# Editing a nanobody against a Mop domain-containing protein

The starting design was a 121-residue nanobody that had no reliable modelled position on its target, a Mop domain-containing protein from ecological metagenomes.

Target: MAETTDTDGAALSARNRFIGLVTRVIRDGVMAQVELQAGPHRVVSLISAEAVDDLGLEPGVLAVAAIKATNVVIERPR

Starting nanobody: QVQLVESGGGLVQAGGSLRLSCAASGFTSSIYQMRWYRQAPGKEREWVAAINLRDGEAYYADSVKGRFTISRDNAKNTVYLQMNSLKPEDTAVYYCNVVILLSPTSFDDYWGQGTQVTVSA

All structures were computed, and the binding changes come from how a structure prediction model rated each interface, not from measurement. Residues are numbered sequentially along each chain, not by an antibody scheme. Each step edited the best design so far, called the parent.

## Step 1: R35Q

The edit replaced the nanobody's Arg35, in CDR1, which had no dependable contacts in the unsettled starting model. Predicted binding was reduced. The pose remained uncertain with glutamine, so no contact explained the loss.

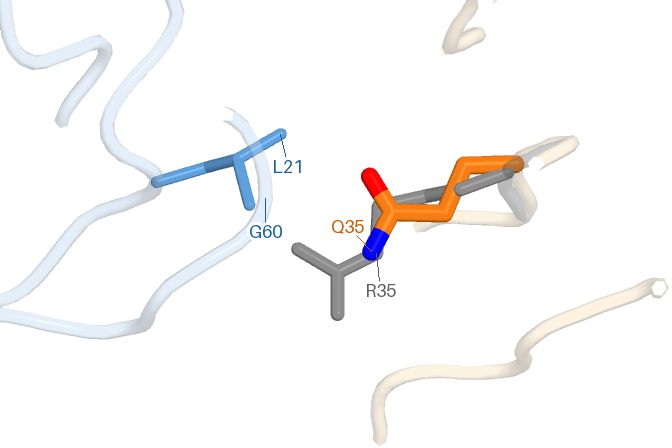
R35Q near target Leu21 and Gly60, with the old binder laid onto the new pose, the old side chain gray, the new one orange and target residues blue. Each close-up shows one of several predicted models, with close polar atoms joined by dashes; the text counts only contacts that most of the models share.

## Step 2: N52F

Asn52, in CDR2, likewise had no defined partner before it became phenylalanine. This edit was predicted to boost binding and was carried forward. The nanobody now had a credible pose, with Phe52 against the target's Leu21 and Gln37. A broad nonpolar ring probably covered this strand surface better than a small amide could.

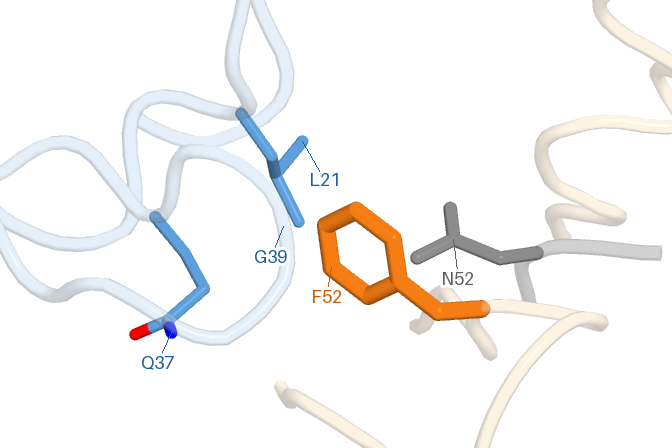
N52F with target Leu21, Gln37 and Gly39.

## Step 3: E57G

Glu57, also in CDR2, made no consistent contact with the target. With glycine there, predicted binding was stronger, and the variant became the parent. Gly57 had no steady partner either, so any benefit was presumably indirect, perhaps through loop flexibility or the removal of a negative charge.

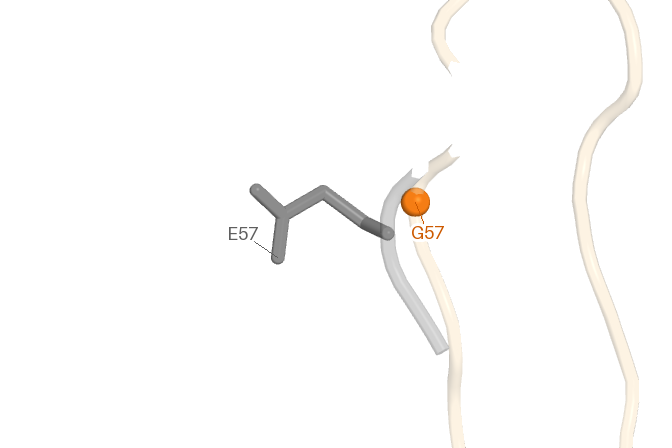
E57G, with no target residue close enough to draw.

## Step 4: T105I and F107S

In CDR3, Thr105 rested on the target's Arg17 and Val64, and Phe107 on its Ile19 and Leu62. Changing both brought a large predicted loss. Ile105 kept the same partners, but Ser107 only grazed its own, and the nanobody's Tyr59 left target Leu21. Stripping a ring from a hydrophobic patch was the likelier cause, though neither edit was tested alone.

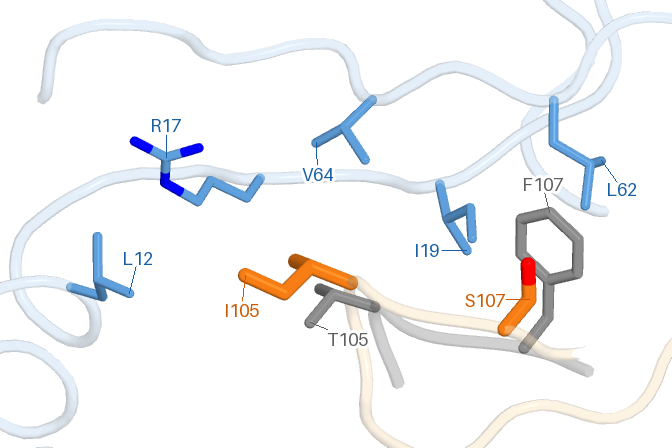
T105I and F107S with target Leu12, Arg17, Ile19, Leu62 and Val64.

## Step 5: F107Y

This edit added a hydroxyl to the ring lying on the target's Ile19 and Leu62. Predicted binding was essentially unchanged, so the parent stayed. Tyr107 covered the same residues, although the nanobody's Trp47 lost touch with target Leu21. Keeping the ring apparently sufficed.

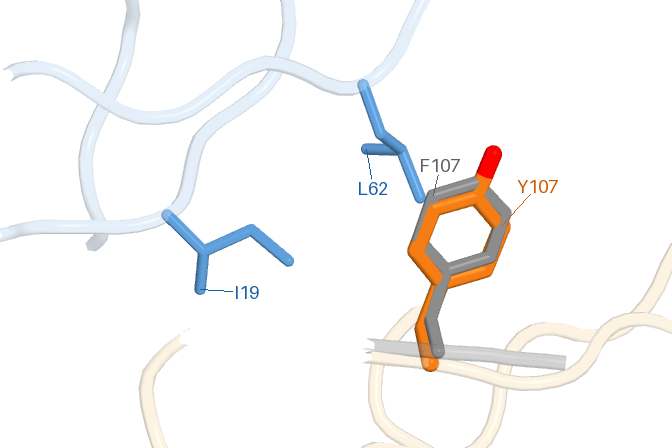
F107Y with target Ile19 and Leu62.

## Step 6: F52Y and L101Y

Tyrosines replaced Phe52, which lay on the target's Leu21 and Gln37, and CDR3's Leu101, which lay on its Ile19. Predicted binding was much weaker, and the model could no longer place the nanobody reliably. Either larger side chain might have crowded the interface, and this step could not separate them.

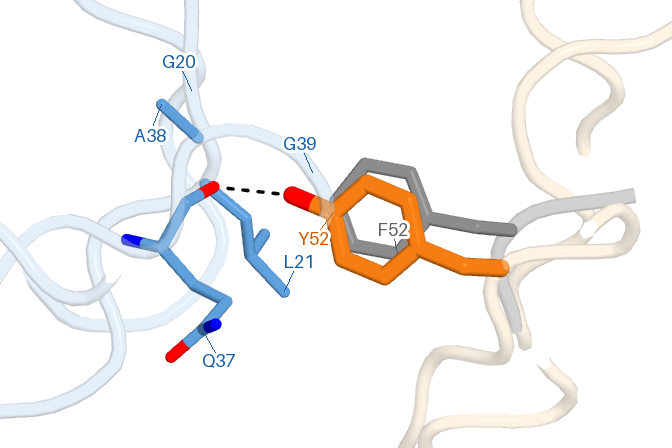
F52Y with target Gly20, Leu21, Gln37, Ala38 and Gly39.

## Step 7: P104I

Pro104, in CDR3, only brushed the target's Ile19. Isoleucine made no real difference to predicted binding and was not kept. It brushed Ile19 just as lightly, so the extra hydrophobic bulk seemed to find little to cover.

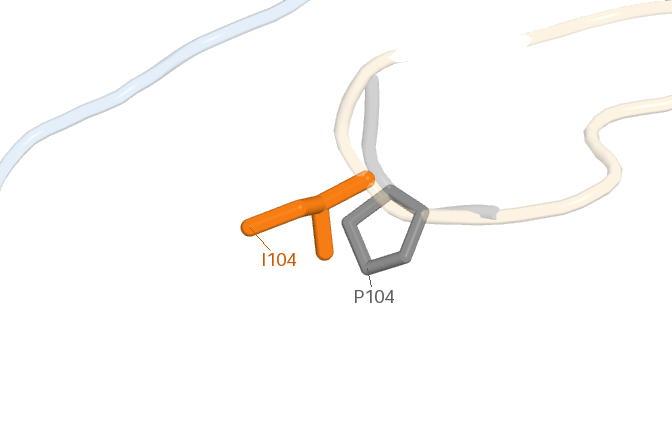
P104I, with no target residue close enough to draw.

## Step 8: R35S

In the parent's pose, Arg35 hydrogen-bonded to the backbone of target Gly60. Shortening it to serine left predicted binding about level, and arginine stayed. Ser35 had no steady contact, and Tyr59 left target Leu21. However, the nanobody's Trp47 reached target Thr23, and its Asp62 formed a salt bridge with target Arg24. These gains may have offset the lost bond.

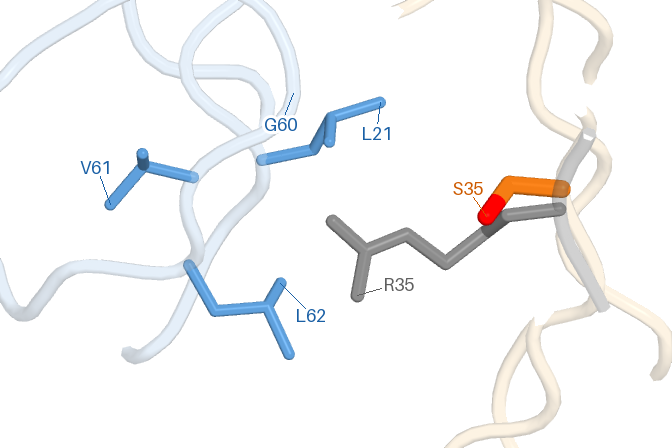
R35S with target Leu21, Gly60, Val61 and Leu62.

## Step 9: F52Y and F107W

Both phenylalanines were enlarged: Phe52 on the target's Leu21 and Gln37, and Phe107 on its Ile19 and Leu62. There was no clear predicted gain or loss, and the parent stood.

Tyr52 lay against target Gly39 and hydrogen-bonded to the backbone there and at Gln37, while Trp107 extended its coverage to Ala63 and Val64. Other contacts were traded. For example, the nanobody's Tyr32 took up target Ile19 as Leu101 left it, and Tyr59 came off Leu21 and Thr23. Since Tyr52 was tolerated here, L101Y became the stronger suspect for step 6.

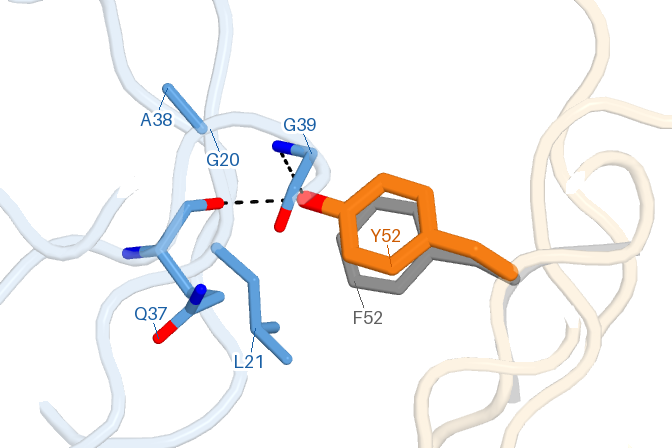
F52Y with target Gly20, Leu21, Gln37, Ala38 and Gly39.

## Step 10: Q33L and P104R

Gln33, in CDR1, skimmed the target's Leu21 and Leu62, and Pro104 skimmed its Ile19. Predicted binding was improved with leucine and arginine in their places, and both were carried forward.

Arg104 hydrogen-bonded to the backbone of target Arg15, while Leu33 still made only light contact. The nanobody's Tyr32 gained a bond to the Gly39 backbone and its Ala50 settled on Leu21, as Trp47 left Leu21 and Thr105 left Val64. Leucine plausibly suited its nonpolar neighbours and arginine offered reach, but the credit could not be divided.

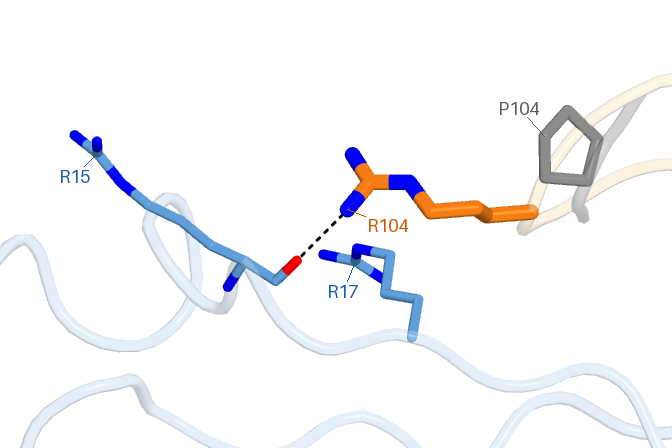
P104R with target Arg15 and Arg17.

## Step 11: D55G

Asp55, in CDR2, lightly touched the target's Gly39 and Pro40. Predicted binding held steady with glycine, which was not adopted. Gly55 had no consistent contact, suggesting that this peripheral side chain had contributed little.

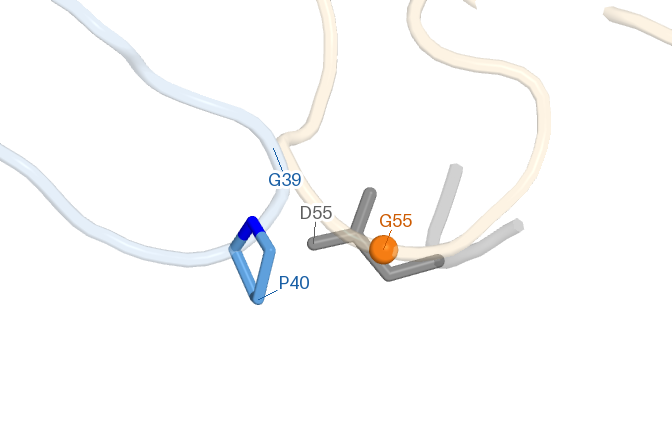
D55G with target Gly39 and Pro40.

## Step 12: L33D

Aspartate replaced Leu33, which sat just within reach of the target's Leu21 and Leu62. The edit was predicted to diminish binding sharply. Asp33 found no stable partner, the nanobody's Tyr32 lost its bonds to the Ile19 and Gly39 backbone, and Ala50 left Leu21. New packing by Trp47 and Thr105 did not compensate. A carboxylate is costly to shield from water, which probably made it a poor neighbour for these leucines.

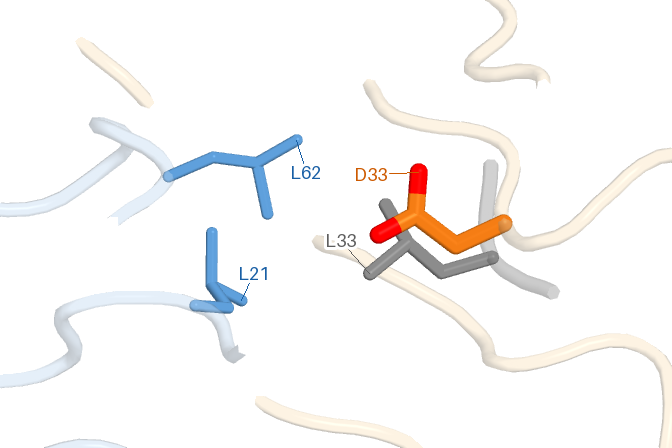
L33D with target Leu21 and Leu62.

## Step 13: Y59L

Tyr59, in CDR2, lay across the target's Leu21, Thr23 and Gln37 and hydrogen-bonded to Gln37. Leucine gave weaker predicted binding. It touched the same residues but could not make the bond, and the nanobody's Ala50 and Phe52 slipped off Leu21. Tyrosine's combination of ring and hydroxyl likely suited this partly polar surface.

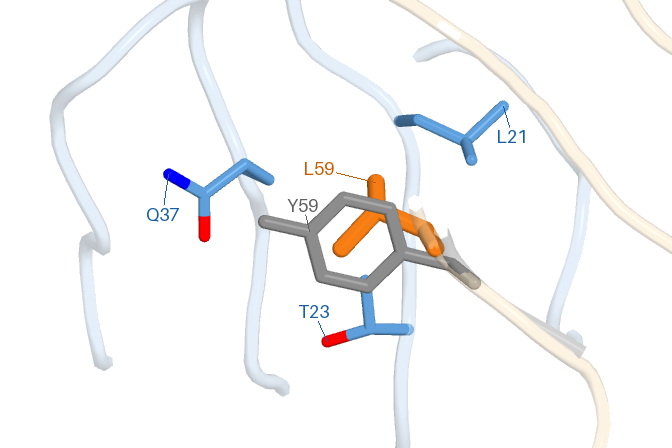
Y59L with target Leu21, Thr23 and Gln37.

## Step 14: F52L

By now Phe52 spanned the target's Leu21, Gln37 and Gly39. Swapping it for leucine produced a predicted loss. Leu52 reached only Gly39, and the nanobody's Tyr32 lost its bond to that residue, despite some added CDR3 packing. Hydrophobicity without the ring's breadth seemed insufficient.

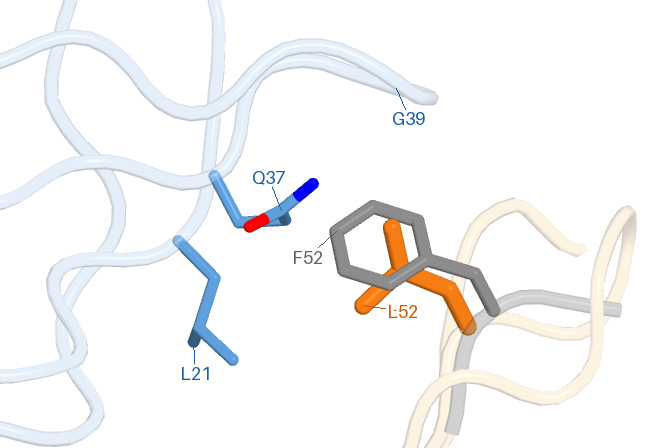
F52L with target Leu21, Gln37 and Gly39.

## Step 15: R104N

Arg104 was hydrogen-bonded to the backbone of target Arg15. With asparagine, predicted binding barely moved, and the parent was retained. Asn104 leaned on target Arg17 instead, so the Arg15 bond looked replaceable.

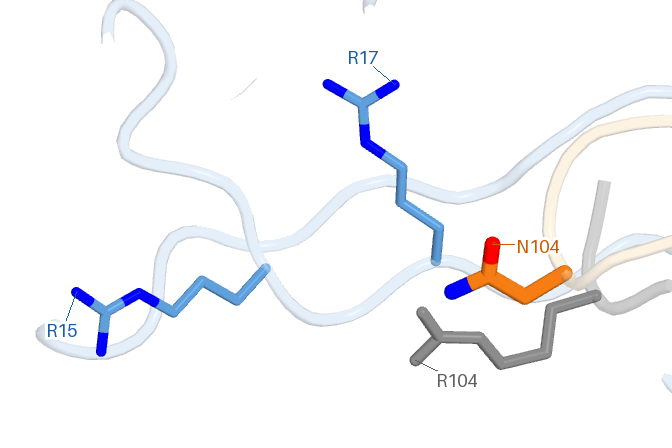
R104N with target Arg15 and Arg17.

## Step 16: F52M

Flexible methionine took the place of the ring covering the target's Leu21, Gln37 and Gly39. Predicted binding was reduced. Met52 held only Gln37, the nanobody's Tyr32 lost its bond to the Ile19 backbone, and Ala50 left Leu21, although Leu33 and CDR3 gained some packing. As with leucine, the likely shortfall was the lack of a broad aromatic face.

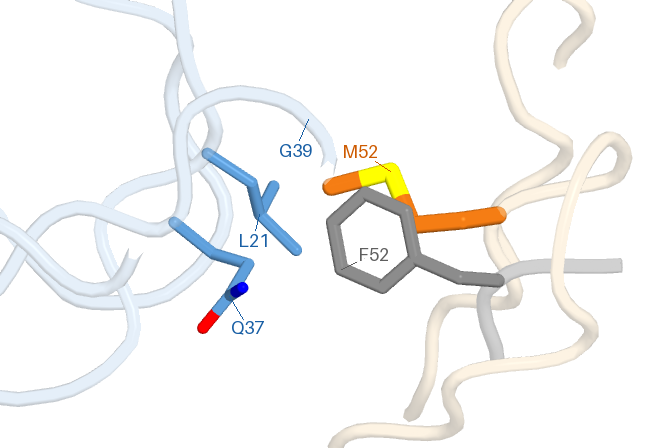
F52M with target Leu21, Gln37 and Gly39.

## Step 17: V99I and R104F

In CDR3, Val99 sat against the target's Leu62, and Arg104 bonded to its Arg15 backbone. Together the edits were predicted to diminish binding. Ile99 stayed on Leu62 and the nanobody's Leu33 closed on Leu21, but Phe104 merely grazed Arg17, Phe18, Ile19 and Val64. Crowding at 99 or a poorly seated ring at 104 could have been responsible, since the lost bond alone had mattered little in step 15.

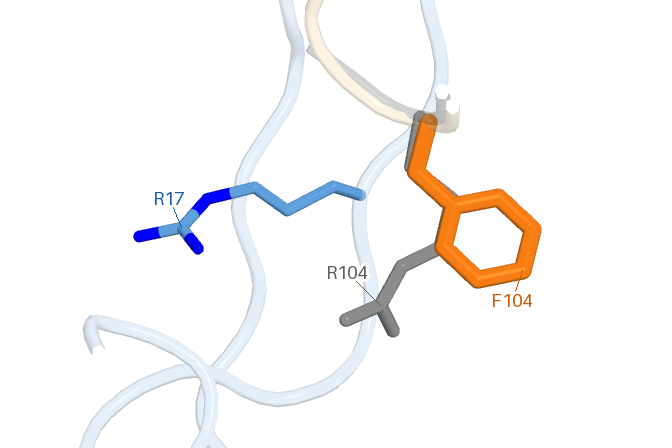
R104F near target Arg17, with the old binder laid onto the new pose.

## The best design and what the target wants

The best design came from step 10 and carried Q33L, N52F, E57G and P104R. Its predicted binding was far stronger than the start's, with moderate confidence in the interface.

Final nanobody: QVQLVESGGGLVQAGGSLRLSCAASGFTSSIYLMRWYRQAPGKEREWVAAIFLRDGGAYYADSVKGRFTISRDNAKNTVYLQMNSLKPEDTAVYYCNVVILLSRTSFDDYWGQGTQVTVSA

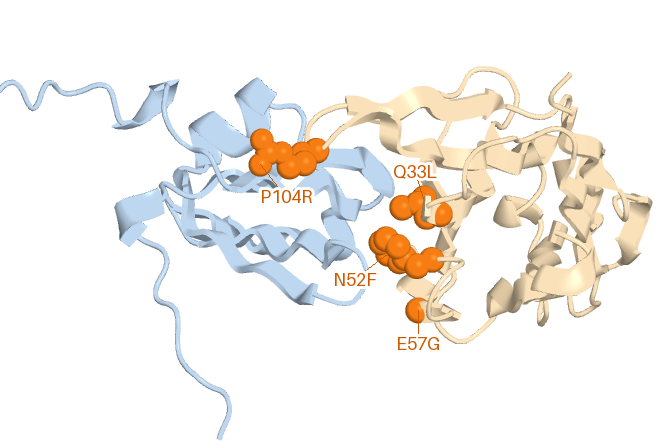
The whole final complex, with the target pale blue, the nanobody pale orange and side chains that differ from the start as orange spheres.

The predictions favored covering the target's hydrophobic strand residues Ile19, Leu21 and Leu62, with hydrogen bonds around them. On the nanobody, that meant an aromatic ring at 52 and tyrosine at 59, both by Leu21 and Gln37. Val99, Leu101 and a ring at 107 covered Leu62 and Ile19. Tyr32 bonded to the target backbone at Ile19 and Gly39, and Arg35 and framework Tyr37 did so at Gly60, though Arg35 was replaceable in one parent.

The models also favored an uncharged residue at 33 and glycine over glutamate at 57, while 55 and 104 allowed some freedom. They argued against aspartate at 33, leucine or methionine at 52, and leucine at 59. Serine at 107, tyrosine at 101, and V99I with R104F also looked risky, but that evidence came only from paired edits.